Substitutions in a minibinder against a Nocardia DUF4254 protein

The target was a DUF4254 domain-containing protein from Nocardia.

Target sequence: MELPTKEQVLDAVRIAPRGGHPVLDSAYLLAGLHKHRPHAKTVAVVAIDTHRTRIVHDIDRWVAVELPLPPGGAHMHTESVGTVVDRLAEYSVAAHAALYTEPEWAIHAAWDRLAQLAIGYEDLVHEVSAGLRRLPSYEFVY

Starting binder sequence: MPRKYPIVTDPADIKAAERWSKFSDEELLHYAKQMLRLFPRYVPPFFLQLYEERGGDIEETRAQV

Folding the sequences together gives this model.
């Protein structure tokens, strides 16, 4: 089972996927958390962010298990797949909400930001799927 | 012609449709294409209603993206 395309992820953020792909299921859950977060009280925000962190780790664990080990000398990626999917969900939710309330320049900024991130996800998928990039450990030591 | 999409009734959707009604048919086509790239299967109901009112066909537009 391969990483989903950017189109599949963007679709899953808006419409509940049919199931069978953990990353798409996770993207949908992350979108719901991002929709709720701006309206949540402080305690609920902490719970939301804890849940998002678990989902991000679950995505990265799935990637580590399902994708081939990168060849020696592959470049380290500065962000994990799970982190990028979480940001795709965040930016997609924001871009949609902007249509309702934001002035035109802010709508365009939100759309450009999402479009650029979607291209970045697509590049990450190609590099990871080809074994050209070693992903950062989800258990980073600081 | 029968409507392909339901009439929006949520006040937020109605207000959004009014804000977006200022755009020309050409501008709405441009935005429809951008929306389909960013929201592949989900275009907001207020936009679908406005686009249909202007004679647009979102499925035809999706085929162009």
């Amino acid at each position: 089972m391969e990483l989903p395309t950017k189109e599949q992820v963007l679709d899953a953020v808006r419409i509940a996927p049919r199931g069978g792909h953990p990353v798409l299921d996770s993207a949908y859950l992350l979108a719901g958390l991002h929709k709720h977060r701006p309206h949540a009280k402080t305690v609920a925000v902490v719970a939301i962010d804890t849940h998002r962190t678990r989902i991000v780790h679950d995505i990265d664990r799935w990637v580590a298990v399902e994708l081939p080990l990168p060849p020696g000398g592959a470049h380290m990626h500065t962000e994990s797949v799970g982190t990028v999917v979480d940001r795709l969900a965040e930016y997609s939710v924001a871009a949609h909400a902007a249509l309702y309330t934001e002035p035109e320049w802010a709508i365009h900024a939100a759309w450009d930001r999402l479009a650029q991130l979607a291209i970045g996800y697509e590049d990450l998928v190609h590099e990871v799927s080809a074994g050209l990039r070693r992903l950062p450990s989800y258990e980073f030591v600081y | 012609m029968p409507r392909k999409y339901p009439i929006v009734t949520d006040p937020a959707d109605i207000k959004a449709a009014e804000r977006w009604s200022k755009f020309s048919d050409e501008e709405l086509l441009h935005y429809a294409k951008q929306m389909l790239r960013l929201f592949p299967r989900y275009v907001p109901p207020f936009f679908l209603q406005l686009y249909e009112e202007r004679g647009g066909d979102i499925e035809e537009t999706r085929a162009q993206v």

Every structure and outcome described here is a computed prediction, with no binding measurement behind it.

The first design combined F23M and F46Y, and its predicted binding was greatly reduced. In the parent, the starting binder, the loop residue Phe23 lay against target Glu104, while Phe46 in the third helix rested on target Leu99 and Tyr100. The pair of substitutions exchanged one ring for a flexible chain and added a hydroxyl to the other. The variant could not be placed reliably on the target, and this design alone could not show which change was responsible.

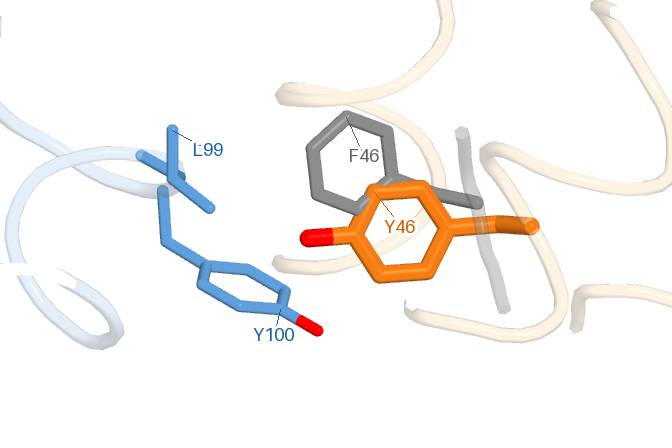
F46Y beside target Leu99 and Tyr100, with the variant laid onto the parent's pose, the old side chain in gray, the new one in orange and target residues in blue. Dashes in these pictures mark polar contacts in a single prediction; only those that persist from model to model count as bonds in the text.

The substitution F46D was predicted to be strongly deleterious. It replaced the ring that covered target Leu99 and Tyr100 with a short, charged side chain, and no dependable model of the complex emerged. Aspartate offers little nonpolar surface and is costly to remove from water, which probably made it a poor partner for this hydrophobic patch.

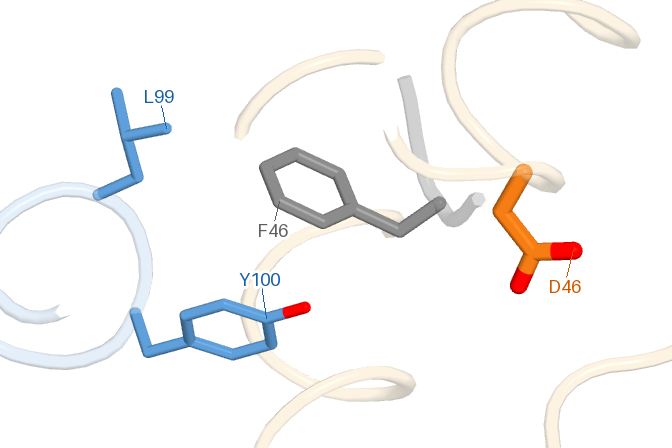
F46D near target Leu99 and Tyr100, with the variant laid onto the parent's pose.

With F46Y alone, predicted affinity fell sharply. The binding arrangement was again uncertain, so this substitution was enough to cause a loss like that of the first design, and the effect of F23M remained unknown. Tyrosine keeps the ring of phenylalanine but adds a hydroxyl that needs both room and a hydrogen-bonding partner. The site by target Leu99 and Tyr100 may have lacked one or both.

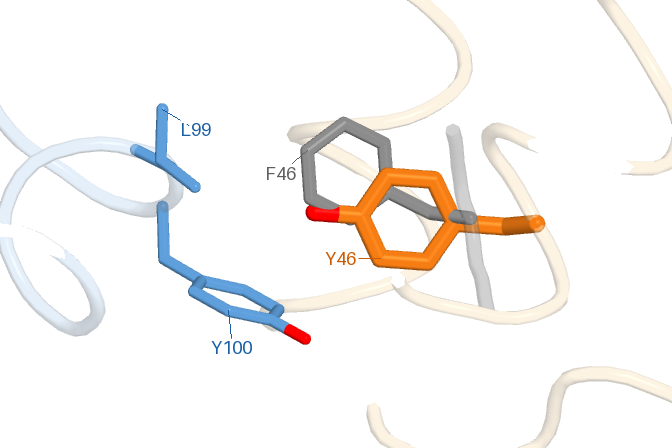
F46Y and target Leu99 and Tyr100, with the variant superposed on the parent's pose.

The A16D design was expected to be a much weaker binder. In the parent, the methyl group of Ala16, in the first helix, sat against target Tyr100. The variant had no well-defined binding position. A plausible reading was that the close approach of this helix to the aromatic ring left no place for a larger, charged group.

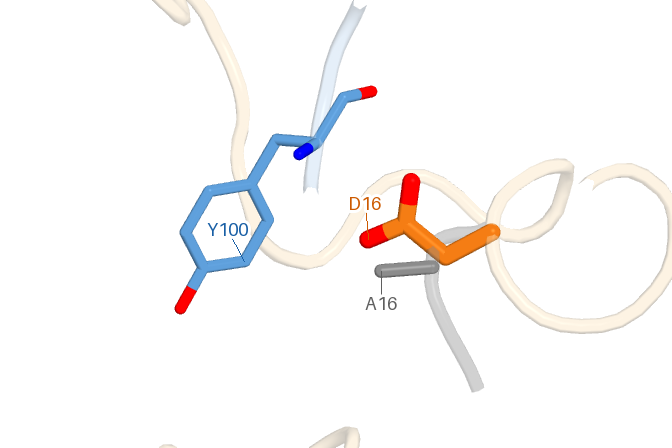
A16D next to target Tyr100.

F39E was predicted to destabilize the complex. Phe39, in the loop after the binder's second helix, had touched target Arg14, Ala95 and His96. Glutamate gave up those contacts and, instead of pairing with Arg14, lay near the like-charged target Glu7. The binder shifted, gaining a salt bridge from its Arg37 to target Asp112 and contacts with target Ile107, while its Tyr31 lost hold of target His108 and Trp111. The gains apparently did not make up for the missing ring and the other lost contacts.

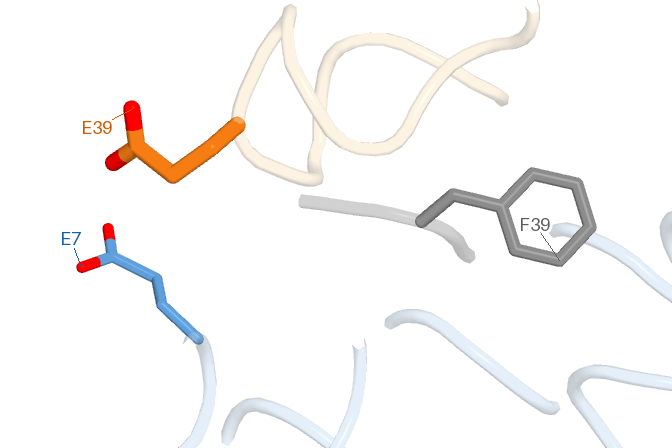
F39E near target Glu7, with the parent laid onto the new pose.

A16W greatly reduced predicted binding. The small alanine against target Tyr100 became the largest aromatic side chain, and the binder no longer settled into a credible position. Since aspartate and tryptophan differ so much in chemistry yet shared this outcome, the simplest inference was that position 16 had room only for a small residue.

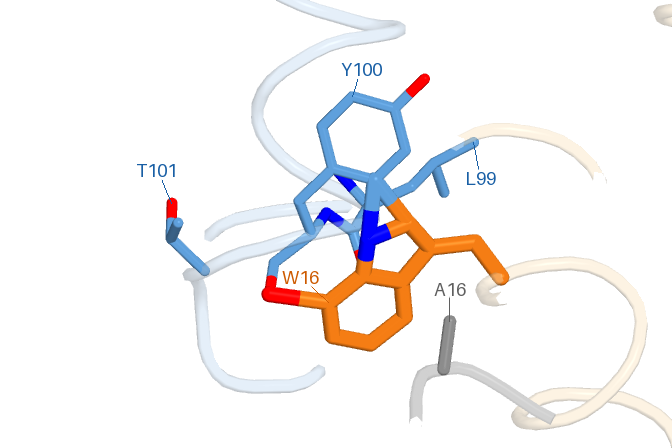
A16W among target Leu99, Tyr100 and Thr101.

Together, A12D and D13V were predicted to be highly deleterious. In the parent's first helix, Ala12 only grazed target Tyr100, whereas Asp13 formed a hydrogen bond with it. Valine cannot make that side-chain bond, and the new aspartate put a charge at the edge of the same tyrosine. Either change could have mattered, and the modelled complex was too uncertain to distinguish them.

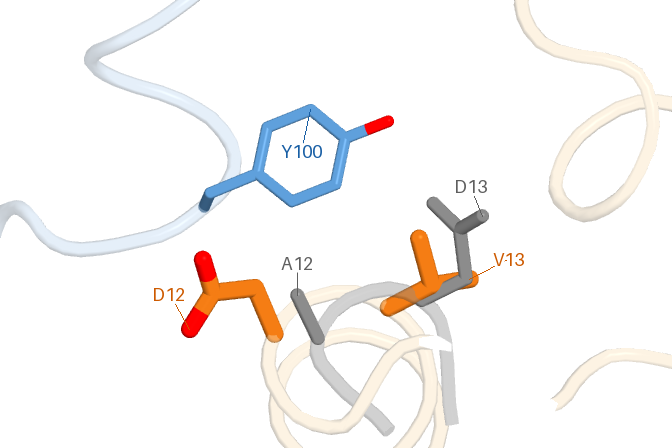
D13V and A12D around target Tyr100, with the variant laid onto the parent's pose.

Predicted affinity rose markedly with M35F. Met35, in the second helix, had lain against target Leu99 and Trp111, and phenylalanine kept both partners. Its neighbors gained contacts: binder Leu38 and Phe39 now reached target Leu10, and Phe39 also met Trp111. Binder Tyr31 and Gln34 drew back from Trp111, and Pro40 from target Asp11. The broad, rigid ring probably filled this hydrophobic site better than a flexible methionine and helped seat the adjacent side chains. This design became the parent.

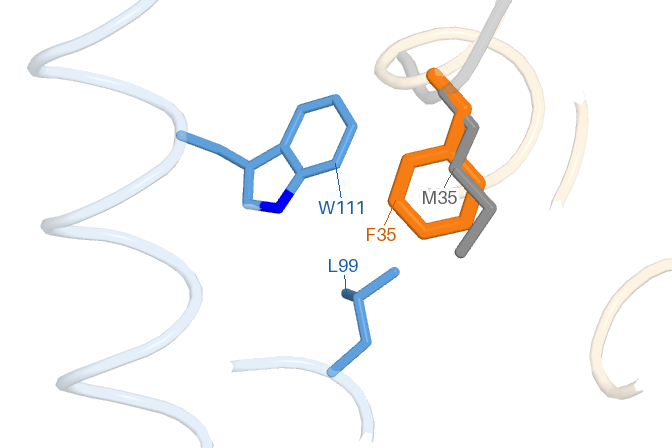
M35F against target Leu99 and Trp111.

The next design added H30Y and Q34R, both in the second helix, and was expected to be a stronger binder. His30 had made no consistent contact, but Tyr30 lay against target His108. Gln34 had only brushed target Trp111, whereas Arg34 rested on that ring, hydrogen-bonded to target His108 and formed a salt bridge with target Asp112. Arginine suits such a site because its long chain can cover an aromatic surface while its charged tip reaches an acid. Both substitutions added contacts, so neither could be credited separately, and both were carried forward.

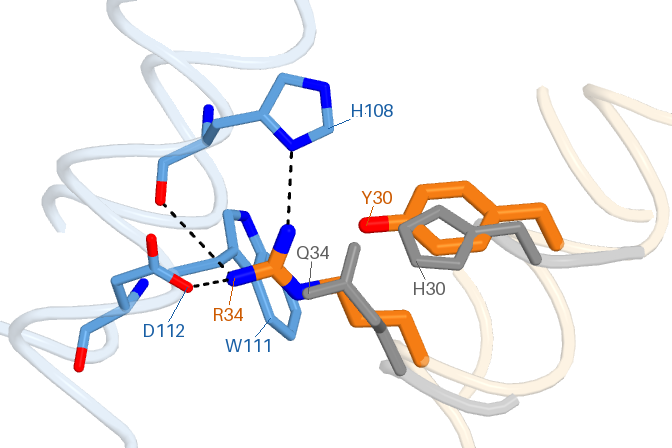
Q34R and H30Y with target His108, Trp111 and Asp112.

When R34H was combined with F39E, predicted binding dropped steeply. His34 still touched target His108 and hydrogen-bonded to Asp112, but the salt bridge and the contact with Trp111 were gone. Phe39 had by now been nestled among target Leu10, Arg14, Ser92, His96, Trp111 and Leu114, and Glu39 engaged none of them consistently. Binder Tyr31 also lost its hydrogen bonds to target Glu104 and His108, although Tyr30 gained one to His108. The earlier result with F39E suggested that removing the ring contributed, but the share due to R34H was unresolved.

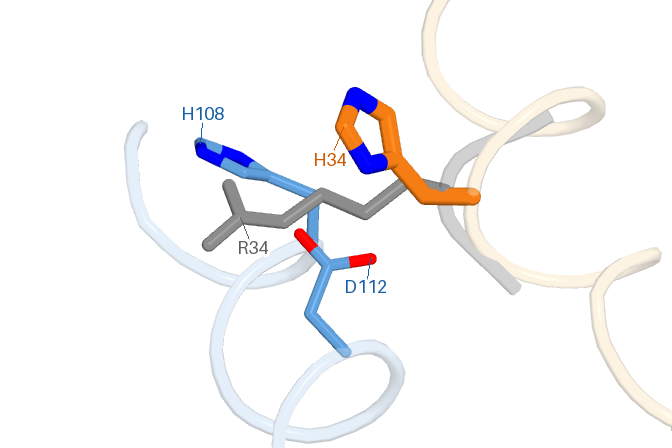
R34H beside target His108 and Asp112, with the parent laid onto the new pose.

G56L was predicted to be beneficial. Neither glycine nor leucine at this loop position made a lasting contact with the target. The one change noted at the interface was that binder Glu27 no longer lay close to the like-charged target Glu104. Leucine might have stiffened the loop or improved packing within the binder, but the contacts gave no clear explanation. The design became the new parent.

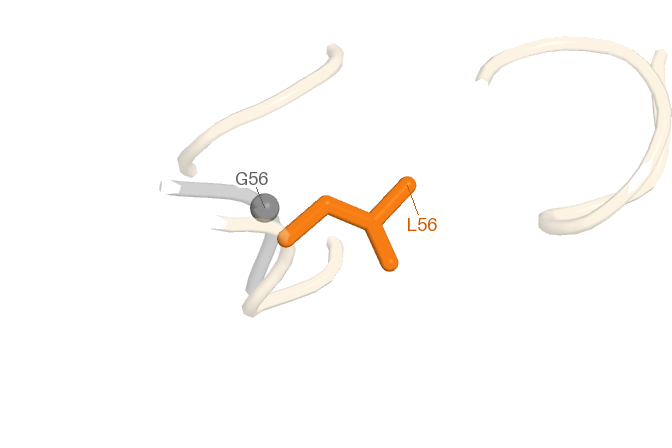
G56L, with no target residue near enough to be drawn.

R41K left predicted binding essentially unchanged. Arg41, in the loop after the second helix, had touched target Asp11 and Ile15 and formed a salt bridge with Asp11. Lysine kept the contact and salt bridge with Asp11 but lost Ile15, and binder Glu27 again approached target Glu104. The positive charge therefore seemed more important than the exact shape of the side chain. The parent kept its arginine.

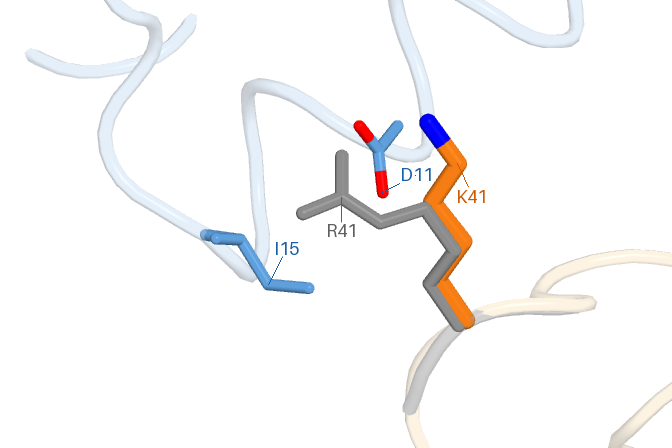
R41K alongside target Asp11 and Ile15.

A12Y was predicted to destabilize the complex severely. Ala12 rested on target Tyr100 in the parent, and tyrosine kept that contact while also reaching target Thr101. The contacts alone did not account for the loss. A bulky ring may have been hard to accommodate where the first helix passed so close to the target, and touching more of the surface did not amount to a better fit.

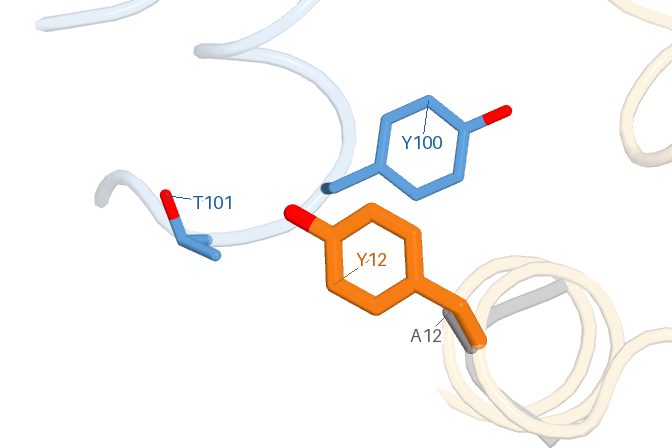
A12Y near target Tyr100 and Thr101.

With Y31H and F46M together, predicted affinity fell. Tyr31, in the second helix, had hydrogen-bonded to target Glu104 and His108. The shorter histidine kept the bond to His108 but merely touched Glu104. Met46 retained target Leu99 and lost the contact that Phe46 had made with Tyr100. The binder shifted, and its Asp13 and Ala16 also left Tyr100, while new salt bridges joined binder Asp10 to target Lys35 and binder Asp13 to target Arg14. These ion pairs apparently did not compensate, though the loss could not be assigned to either substitution.

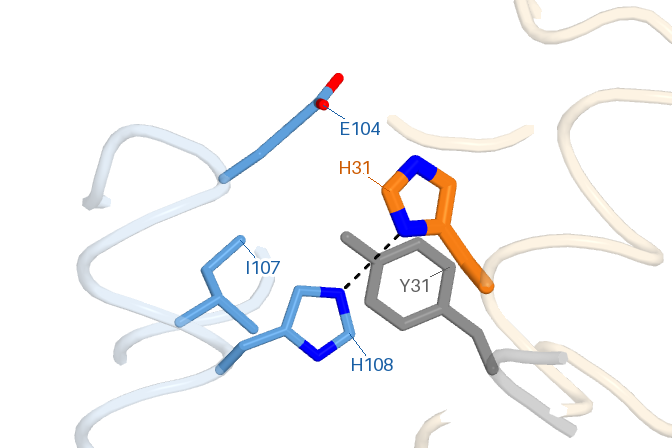
Y31H with target Glu104, Ile107 and His108.

The F39L design was expected to bind far more weakly than the parent. Leucine kept target Leu10 and Trp111 and gained Ala115, but lost Arg14, Ser92, His96 and Leu114. The binder moved, forming salt bridges through its Asp10 and Asp13 while breaking the hydrogen bond from Asp13 to target Tyr100 and the contact of Phe23 with target Glu104. Hydrophobicity alone seemed insufficient at position 39, where the length and flat face of an aromatic ring were probably needed to span the pocket.

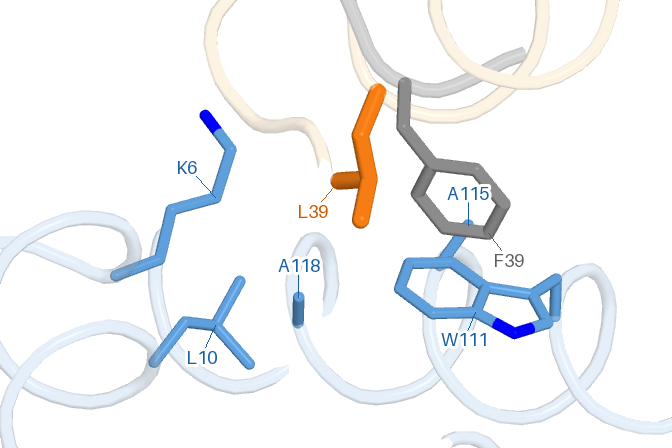
F39L among target Lys6, Leu10, Trp111, Ala115 and Ala118, with the parent laid onto the new pose.

A large fall in predicted affinity followed L38F. Leu38, in the second helix, had fitted among target Leu10, Trp111, Leu114 and Ala115, whereas phenylalanine kept only Ala115. The ring was probably too large or too flat for a recess that accepted a branched aliphatic chain, so the move to phenylalanine that had helped at position 35 did not transfer one turn along the helix.

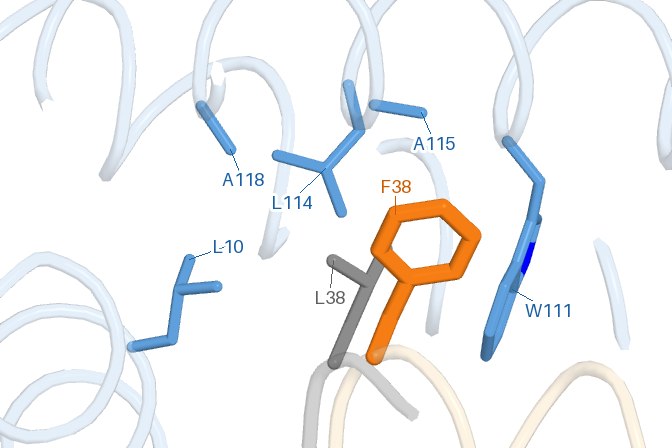
L38F with target Leu10, Trp111, Leu114, Ala115 and Ala118.

The combination of F23Y and F39I was predicted to be strongly deleterious. Tyr23 made only glancing contact with target Glu104, against which Phe23 had rested. Ile39 retained target Leu10 and Trp111 but, like leucine, lost Arg14, Ser92, His96 and Leu114. That resemblance pointed to position 39 as a likely cause, although a contribution from F23Y could not be excluded. The parent was retained.

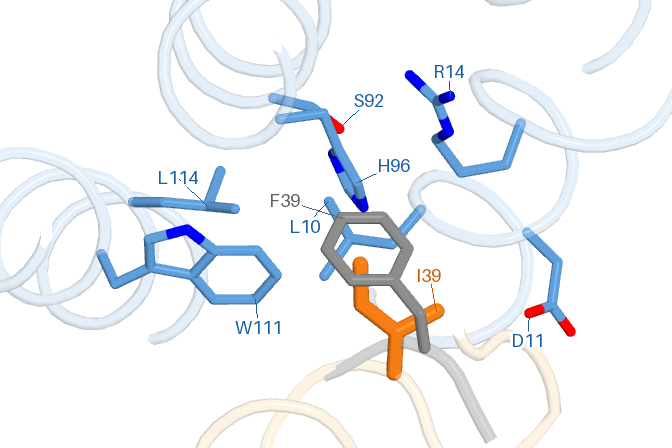
F39I among target Leu10, Asp11, Arg14, Ser92, His96, Trp111 and Leu114.

The best design overall carried H30Y, Q34R, M35F and G56L. Its interface was modelled with confidence, and it was predicted to bind much more strongly than the starting binder.

Final binder sequence: MPRKYPIVTDPADIKAAERWSKFSDEELLYYAKRFLRLFPRYVPPFFLQLYEERGLDIEETRAQV

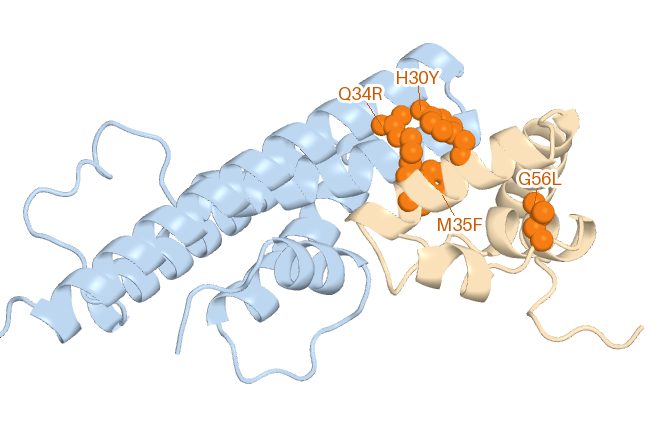
The whole final complex, with the target in pale blue, the binder in pale orange and the side chains that differ from the start as orange spheres.

For this target, the predictions favored a closely fitted hydrophobic center: binder Phe35 on target Leu99 and Trp111, the aliphatic Leu38 among target Leu10, Trp111, Leu114 and Ala115, and the aromatic Phe39 reaching across to target Arg14 and His96. Around target Tyr100, they favored small residues at binder positions 12 and 16 and phenylalanine at 46, with Asp13 supplying a hydrogen bond. The binder's Arg19 and Trp20, which bonded to the target backbone at Leu99, were never varied.

At the polar rim, the favored design placed tyrosines at 30 and 31 against target His108, with Tyr31 also bonding to Glu104, and arginine at 34 opposite Asp112, although none of these was tested singly. Either arginine or lysine served at 41 opposite target Asp11, and leucine was preferred to glycine at 56, away from the interface. The predictions argued against acidic side chains at 16, 39 and 46, bulky rings at 12, 16 and 38, an added hydroxyl at 46, and an aliphatic replacement for the ring at 39.